# Reading a minibinder's interface with CheW

The target is the bacterial chemotaxis protein CheW: MDAQKNDVTQILTFSLGDQLFGINVLSVQDVLGAQKITNVTVADDAVAGVLNLRGRIVTVVDVRKPLHVNPDHNRADFMNIVVEHKGELFSLQIDSVGDVLSLNCVDLDDPPATMDHVWKNVSSGIYKLDGKLLVVLDIGMLLNAIGRSDKKQAI

The starting design is a 65-residue minibinder: SAHLARVVFLALAIRLEQAVRQGRNPDDEYREAVQFLEENAQYFTPEQLRERRRTVQELYDAKDQ

Predicted starting complex, target first:
């Protein structure tokens, strides 16, 4: 029996506006309600600031920027998913936290041709759930899209 | 796994908090969080269970404020 057909992944779902996104639970370090964010002077407008999580500085990312989702409300109501990437902590600002789903890896589809190009560049694929699409994000590709890895490759 | 149980609990706790803050009836969210901790107690130390039960209760009790 092919081991890939039996593989299950756990996806923490969340929303930005009307669109459902997900990330692999293995990348999740914490889930927080609304947080007070300390503004910082940075070059990338996707960085909303920093927060202190039990003595660690966590970079706060407004994920609407790299996903080209129009912001239509203030930041005060954002929920936060804290992820780890290359030994650093990032807090992803999102509108709401959804369920953790156990999904079969064989059901992960390629993004459709009509999907937003930016989303394709940072997604692992999609799941079809009850008439809507769950877009699974690759945390590394998402965070690299805010420009950090590209600076090291410019030379 | 213990990591999965922790993430599921955190998601349940935040959804409970949202329900209370939005003025919705949080009874279903509360019951789900309590039941999750009882059914998944093996993934938590006794100290973690006490702390998490206290957190759930405090979030739920905020509806009365």
């Amino acid at each position: 029996m092919d081991a890939q057909k039996n593989d299950v992944t756990q996806i923490l779902t969340f929303s930005l506006g009307d669109q459902l996104f997900g990330i692999n639970v293995l990348s999740v370090q914490d889930v927080l309600g609304a947080q007070k964010i300390t503004n910082v002077t940075v070059a990338d407008d996707a960085v909303a600031g920093v927060l202190n999580l039990r003595g660690r500085i966590v970079t706060v990312v407004d994920v609407r920027k790299p996903l080209h989702v129009n912001p239509d409300h203030n930041r005060a109501d954002f929920m936060n998913i804290v992820v780890e990437h290359k030994g650093e902590l990032f807090s992803l600002q999102i509108d709401s936290v959804g369920d953790v789903l156990s999904l079969n890896c064989v059901d992960l589809d390629d993004p459709p041709a009509t999907m937003d190009h930016v989303w394709k560049n940072v997604s692992s694929g999609i799941y079809k759930l009850d008439g809507k699409l769950l877009v699974v994000l690759d945390i590394g590709m998402l965070l690299n899209a805010i420009g950090r890895s590209d600076k090291k490759q410019a030379i | 796994s213990a990591h999965l149980a922790r993430v599921v609990f955190l998601a349940l706790a935040i959804r409970l908090e949202q329900a209370v803050r939005q003025g919705r009836n949080p009874d279903d969210e509360y019951r789900e969080a309590v039941q999750f901790l009882e059914e998944n107690a093996q993934y938590f130390t006794p100290e973690q269970l006490r702390e998490r039960r206290r957190t759930v209760q405090e979030l739920y009790d905020a509806k009365d404020q």

The binder's first helix lies across a site made mostly of strands. There CheW offers hydrophobic side chains such as Val25, Val31 and Val97, exposed backbone, and the acidic Asp30 and Asp99. Every structure and outcome here comes from computation rather than measurement. Substitutions are always made in the binder.

## Tyrosine in place of Arg52

Problem: Arg52, on the third helix, has no lasting contact with CheW. Can tyrosine there matter?

Solution: The design comes out ahead in the prediction and becomes the running best. Tyr52 makes no steady contact either, but binder Ile14 now meets target Met79, and binder Gln18 hydrogen-bonds to the target's Asp95 backbone. The effect is presumably indirect.

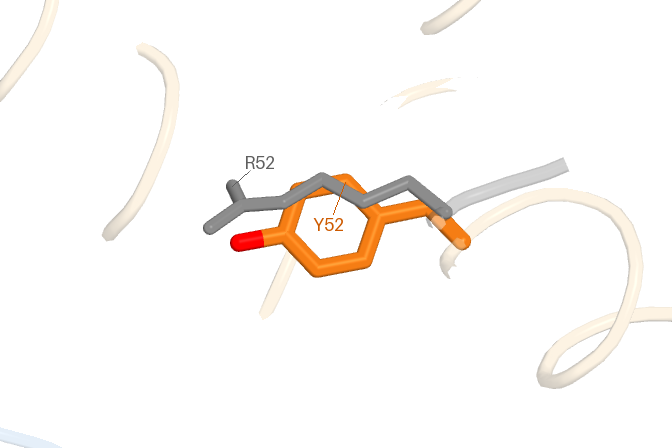
Tyrosine in place of Arg52, with the old side chain gray and the new orange; target residues, blue in close-ups, are too distant to appear. Each close-up shows one of several predicted models, with close polar atoms joined by dashes; the text follows the consensus of the predictions, so the two can differ.

## Histidine in place of Arg6

Problem: Arg6 hydrogen-bonds to CheW's Gln29 backbone and forms a salt bridge with its Asp30, though the target's positive Arg54 is close. How does histidine fare?

Solution: It is far inferior by the score. His6 holds no steady contact, suggesting that arginine's reach and bonds outweigh any repulsion.

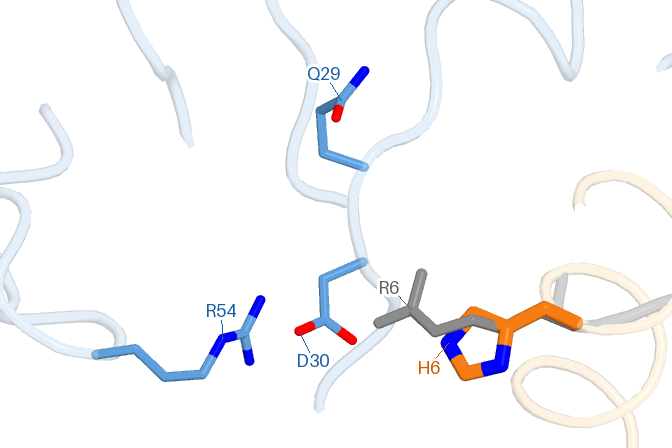
Histidine in place of Arg6, with target Gln29, Asp30 and Arg54.

## Histidine in place of Leu4

Problem: Leu4 rests against target Gln10 and Val25. What does histidine do here?

Solution: The substitution is expected to hurt greatly. His4 gains a hydrogen bond to Gln10 but leaves Val25, and binder Arg15 stops packing against target Asp99. A polar ring may suit this spot less than leucine does.

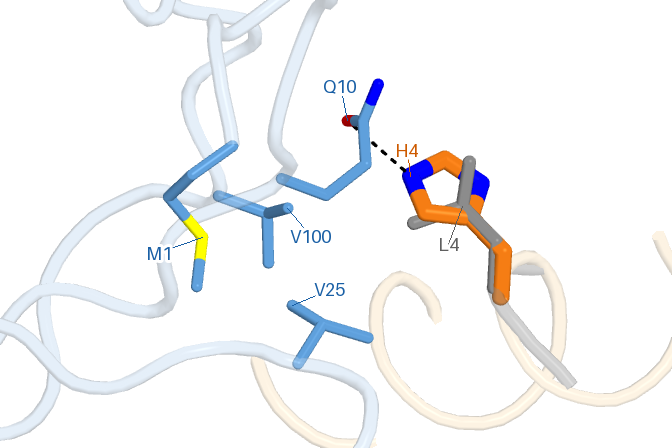
Histidine in place of Leu4, with target Gln10, Val25 and Val100.

## Threonine in place of Val8

Problem: Val8 touches target Val100. What follows from threonine, similar in shape but carrying a hydroxyl?

Solution: This design is superior by the score, so Thr8 joins Tyr52 in the running best. The Val100 contact persists, while binder Gln18 loses its bond to target Asp95. These contacts do not explain the gain.

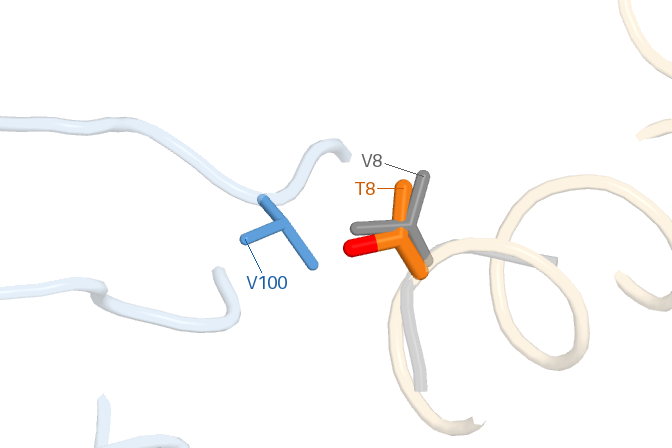
Threonine in place of Val8, with target Val100.

## Valine in place of Leu4, tryptophan in place of Arg15

Problem: Leu4 meets target Gln10 and Val25, while Arg15 lies along target Val97 and Gly98 and pairs with Asp99. What if they become valine and tryptophan?

Solution: The pair falls far behind in the prediction. Val4 keeps leucine's partners. Trp15 packs against Val97 and Gly98 and bonds to their backbone, but the salt bridge goes, as does binder Gln18's hold on target Ser96 and Val97. Either substitution could be responsible.

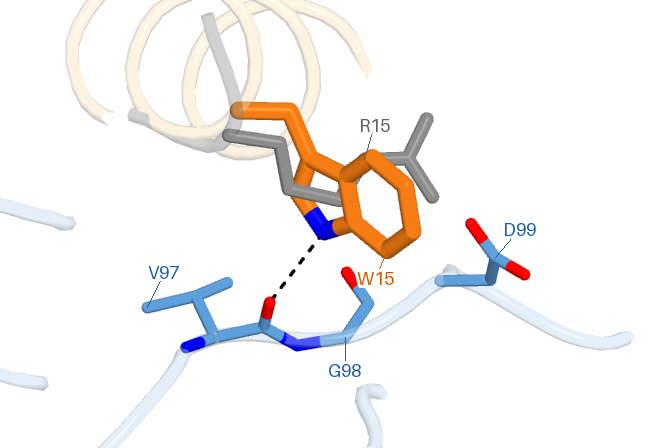
Tryptophan in place of Arg15, with target Val97, Gly98 and Asp99.

## Isoleucine in place of His3

Problem: His3 sits against target Val25 and hydrogen-bonds to the backbone there and at Val28. How does isoleucine do among these valines?

Solution: By the score, it is much inferior. Ile3 finds no stable contact. The site probably calls for a side chain that can bond to backbone, which isoleucine cannot do.

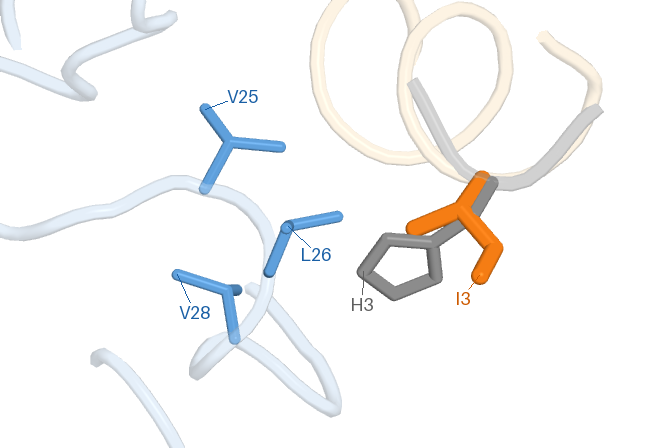
Isoleucine in place of His3, with target Val25, Leu26 and Val28.

## Asparagine in place of Arg15

Problem: Arg15 spans target Val97, Gly98 and Asp99. What happens with the shorter, neutral asparagine?

Solution: The design comes out behind in the prediction. Asn15 bonds to the Gly98 backbone but gives up the packing and salt bridge, and binder Gln18 loses target Ser96 and Val97. The new bond apparently cannot repay these combined losses.

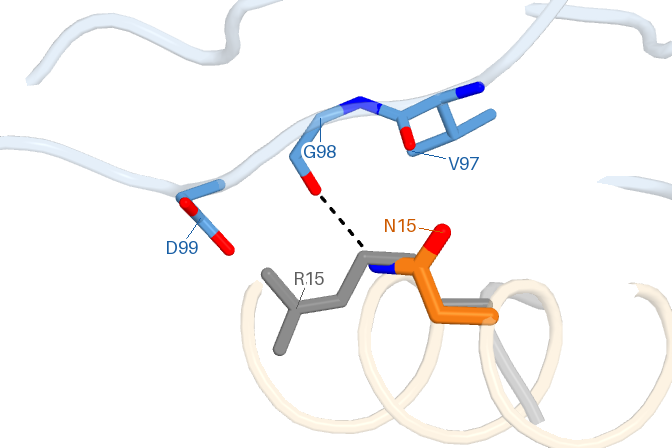
Asparagine in place of Arg15, with target Val97, Gly98 and Asp99.

## Phenylalanine in place of His3, glutamate in place of Leu4

Problem: His3 bonds to the backbone of target Val25 and Val28, and Leu4 touches target Gln10 and Val25. What do phenylalanine and glutamate bring?

Solution: Together they are expected to hurt badly, and the binder cannot be placed reliably. Lost hydrogen bonding and a charge beside a hydrophobic patch are both plausible causes.

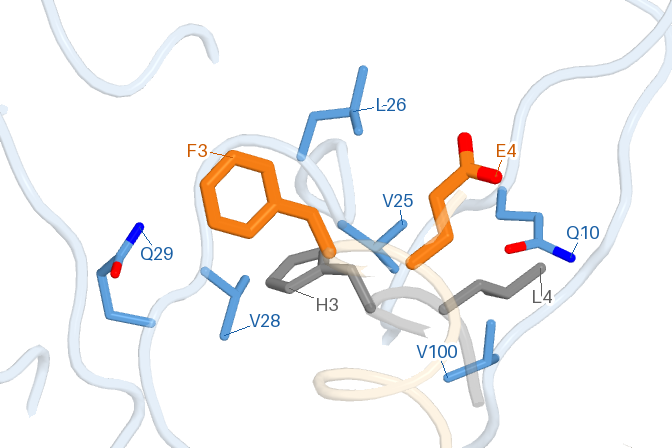
Phenylalanine in place of His3 and glutamate in place of Leu4, with target Gln10, Val25 and Val28.

## Arginine in place of Glu17

Problem: Glu17 only grazes target Gly33 and Ala34. Does reversing its charge with arginine register?

Solution: The design lands far behind in the prediction. Arg17 grazes the same loop, while binder Gln18 loses target Ser96 and Val97. The contacts at position 17 do not explain so large a drop.

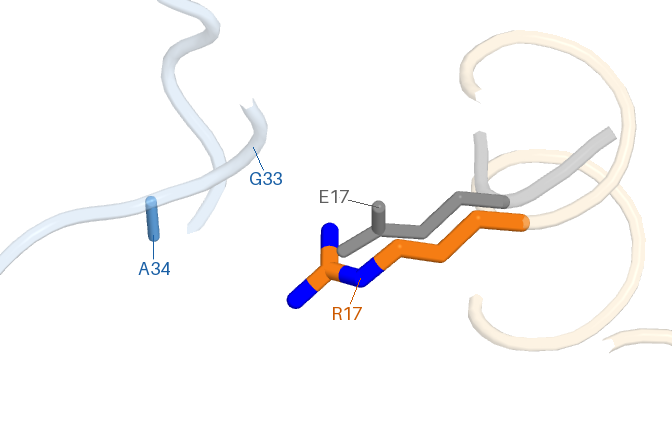
Arginine in place of Glu17, with target Gly33 and Ala34.

## Glycine in place of Ile14, histidine in place of Arg15

Problem: Ile14 nestles among target Val31, Leu32, Met79 and Val97, and Arg15 engages target Val97, Gly98 and Asp99. How do glycine and histidine compare?

Solution: The pair is expected to help, and both enter the running best. Gly14 merely skims Met79 and Val97, and binder Leu4 leaves target Val25. His15 lacks the salt bridge but rests on Val97 and bonds to the Gly98 backbone. Less bulk may let the helix settle differently, though neither substitution can be credited alone.

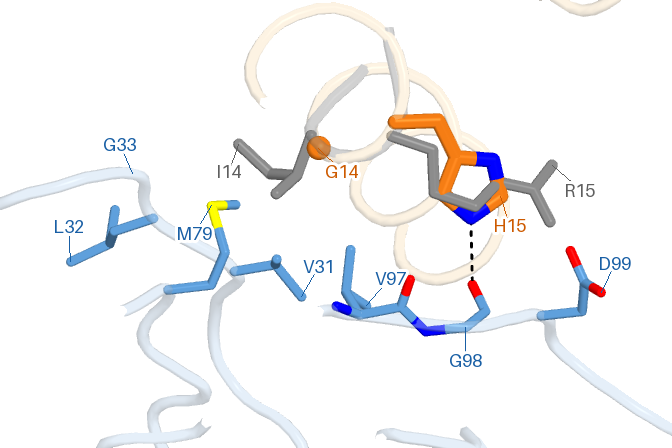
Glycine in place of Ile14 and histidine in place of Arg15, with target Val31, Met79, Val97, Gly98 and Asp99.

## Valine in place of Ala11, tyrosine in place of Arg21

Problem: Ala11 lightly brushes target Leu12, Val97 and Gly98. Arg21 lies against target Asp77 and bonds to its backbone. What comes of valine and tyrosine?

Solution: The result is inferior by the score. Val11 presses on Val97, but Tyr21 hardly reaches target Ala34 and Asp77, and binder Gln18 loses its Val97 bond. The lost hydrogen bonds may outweigh the added packing.

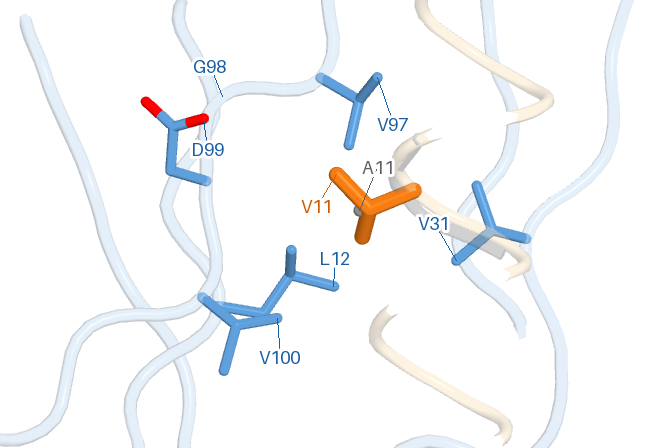
Valine in place of Ala11, with target Leu12, Val97 and Gly98.

## Lysine in place of both Val7 and Arg21

Problem: Val7 sits against target Val25 and Val28, and Arg21 holds target Asp77. How does lysine serve at both positions?

Solution: The prediction puts this design far behind, with no dependable placement on CheW. Burying a charge among valines is a likely cause, although Lys21 may contribute.

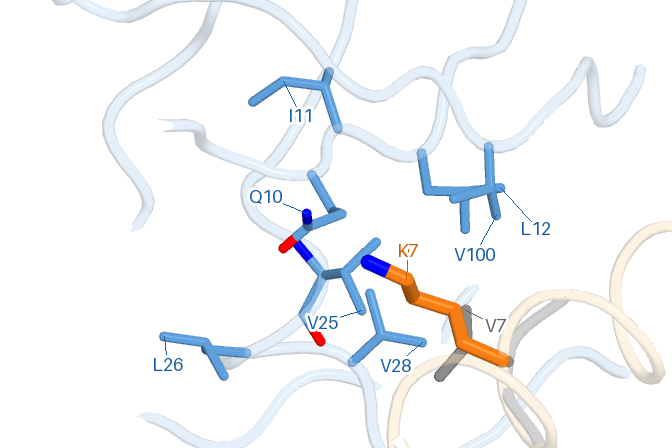
Lysine in place of Val7, overlaid on the earlier design's pose, with target Leu12, Val25 and Val28.

## Isoleucine in place of Gln18

Problem: Gln18 contacts target Met79 and Ser96 and bonds to the Val97 backbone. What does isoleucine change?

Solution: It is expected to hurt. Ile18 keeps the packing but cannot make the hydrogen bond, which suggests that the bond matters.

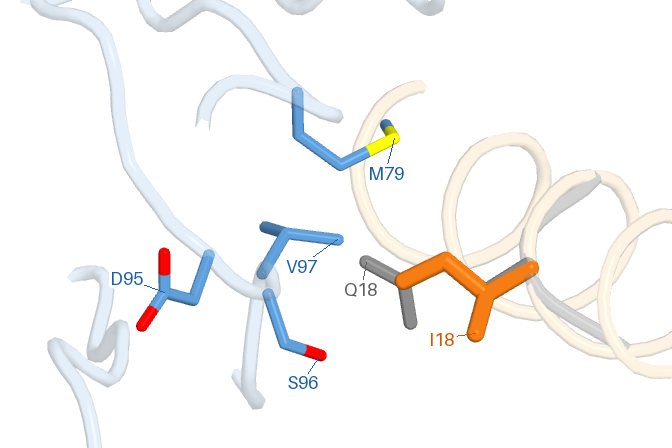
Isoleucine in place of Gln18, with target Met79, Ser96 and Val97.

## Proline in place of Gln18, aspartate in place of Arg21

Problem: Gln18 engages target Met79, Ser96 and Val97, and Arg21 meets target Asp77. Where do proline and aspartate leave the design?

Solution: It finishes behind in the prediction. Neither new residue keeps a steady contact, and the binder shifts, bringing its Leu4, Thr8 and Glu17 against target Val25, Val100 and Gly33, respectively. Proline may distort the helix, and aspartate may repel Asp77.

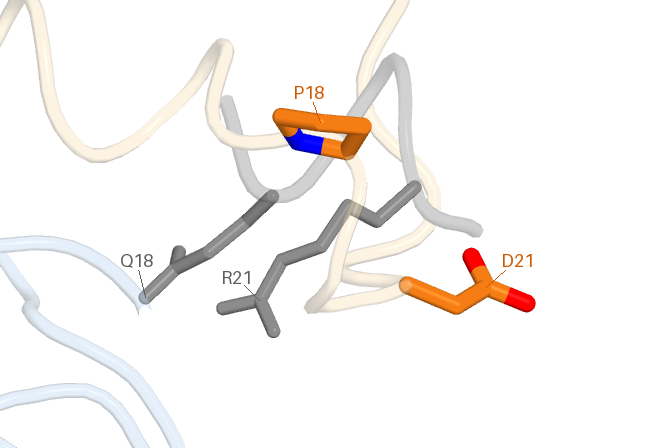
Proline in place of Gln18 and aspartate in place of Arg21, with the old binder overlaid on the new pose and no target residue near enough to draw.

## Lysine in place of Thr8

Problem: Thr8 now only just reaches target Val100. What does the longer lysine do?

Solution: The design is about level by the score, so Thr8 stays. Lys8 lies against Val100, but that contact seems to bring little net benefit.

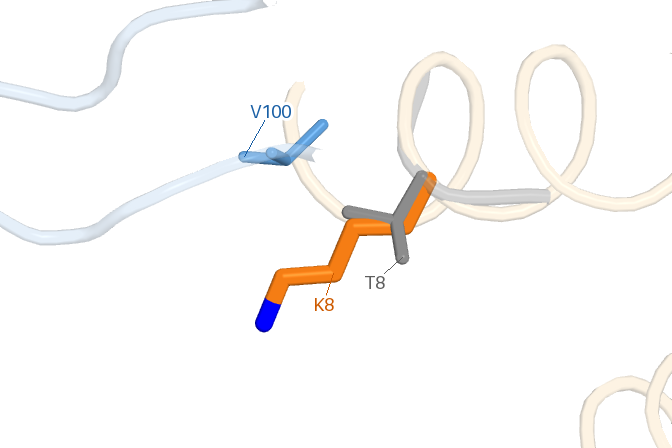
Lysine in place of Thr8, with target Val100.

## Proline in place of Asp28

Problem: Binder Asp28, on the second helix, has no persistent target contact. Does proline there make a difference?

Solution: The prediction is essentially unchanged, and the running best stands. Pro28 also stays off CheW, and the fold presumably tolerates it.

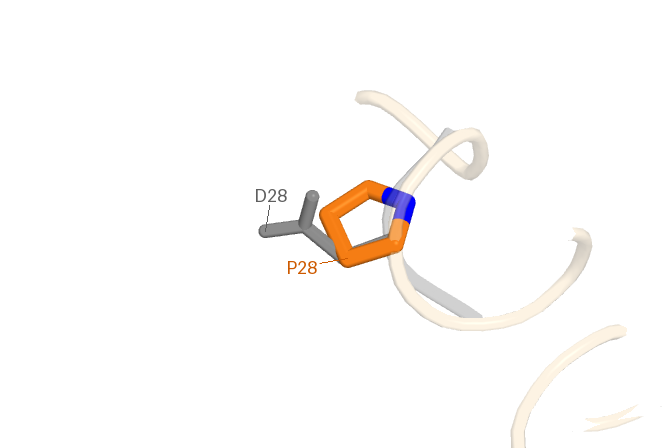
Proline in place of Asp28, with no target residue near enough to draw.

## Aspartate in place of Leu10

Problem: Leu10 covers target Asp30 and Val31. How does aspartate fit?

Solution: It is inferior by the score. Asp10 still touches Val31 and adds a bond to its backbone, but sits near the negative Asp30. Repulsion and reduced hydrophobic surface probably cost more than the bond returns.

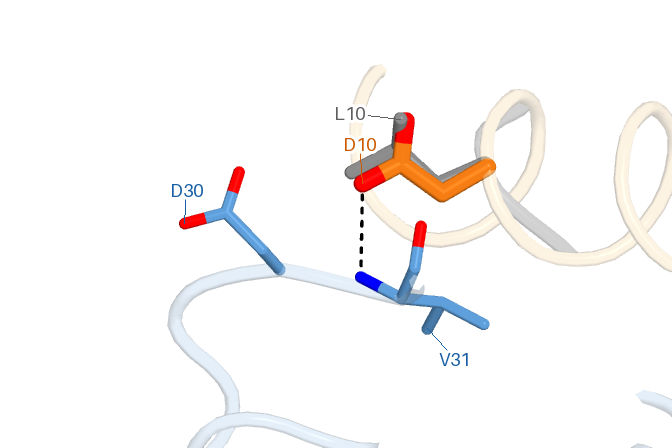
Aspartate in place of Leu10, with target Asp30 and Val31.

## What CheW asks of a binder

The best design overall is: SAHLARVTFLALAGHLEQAVRQGRNPDDEYREAVQFLEENAQYFTPEQLREYRRTVQELYDAKDQ

It carries Thr8, Gly14, His15 and Tyr52, and comes out far ahead of the start in the prediction, with a confidently modelled interface.

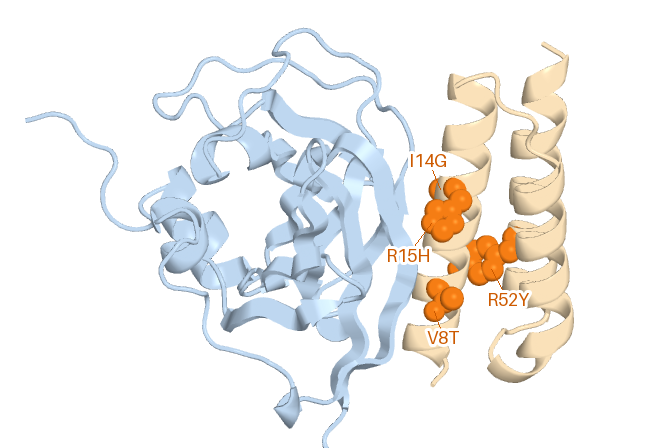
The final complex, with the target pale blue, the binder pale orange and side chains that differ from the start as orange spheres.

The predictions favor a first helix whose side chains hydrogen-bond to CheW's exposed backbone: His3 to target Val25 and Val28, Arg6 to target Gln29, His15 to target Gly98, Gln18 to target Val97, and Arg21 to target Asp77. Between these, they favor hydrophobic binder residues, namely Leu4, Val7 and Leu10. The evidence for Val7, Arg21 and the Gly14–His15 combination comes only from paired substitutions, and that combination shows the salt bridge to target Asp99 can be spared.

Binder position 8 accepts threonine or lysine, while Glu17 and Tyr52 are preferred over arginine despite little or no contact. The predictions argue against trading backbone bonds for purely hydrophobic side chains, putting polar or charged groups at the hydrophobic positions, and setting an acid beside CheW's Asp30.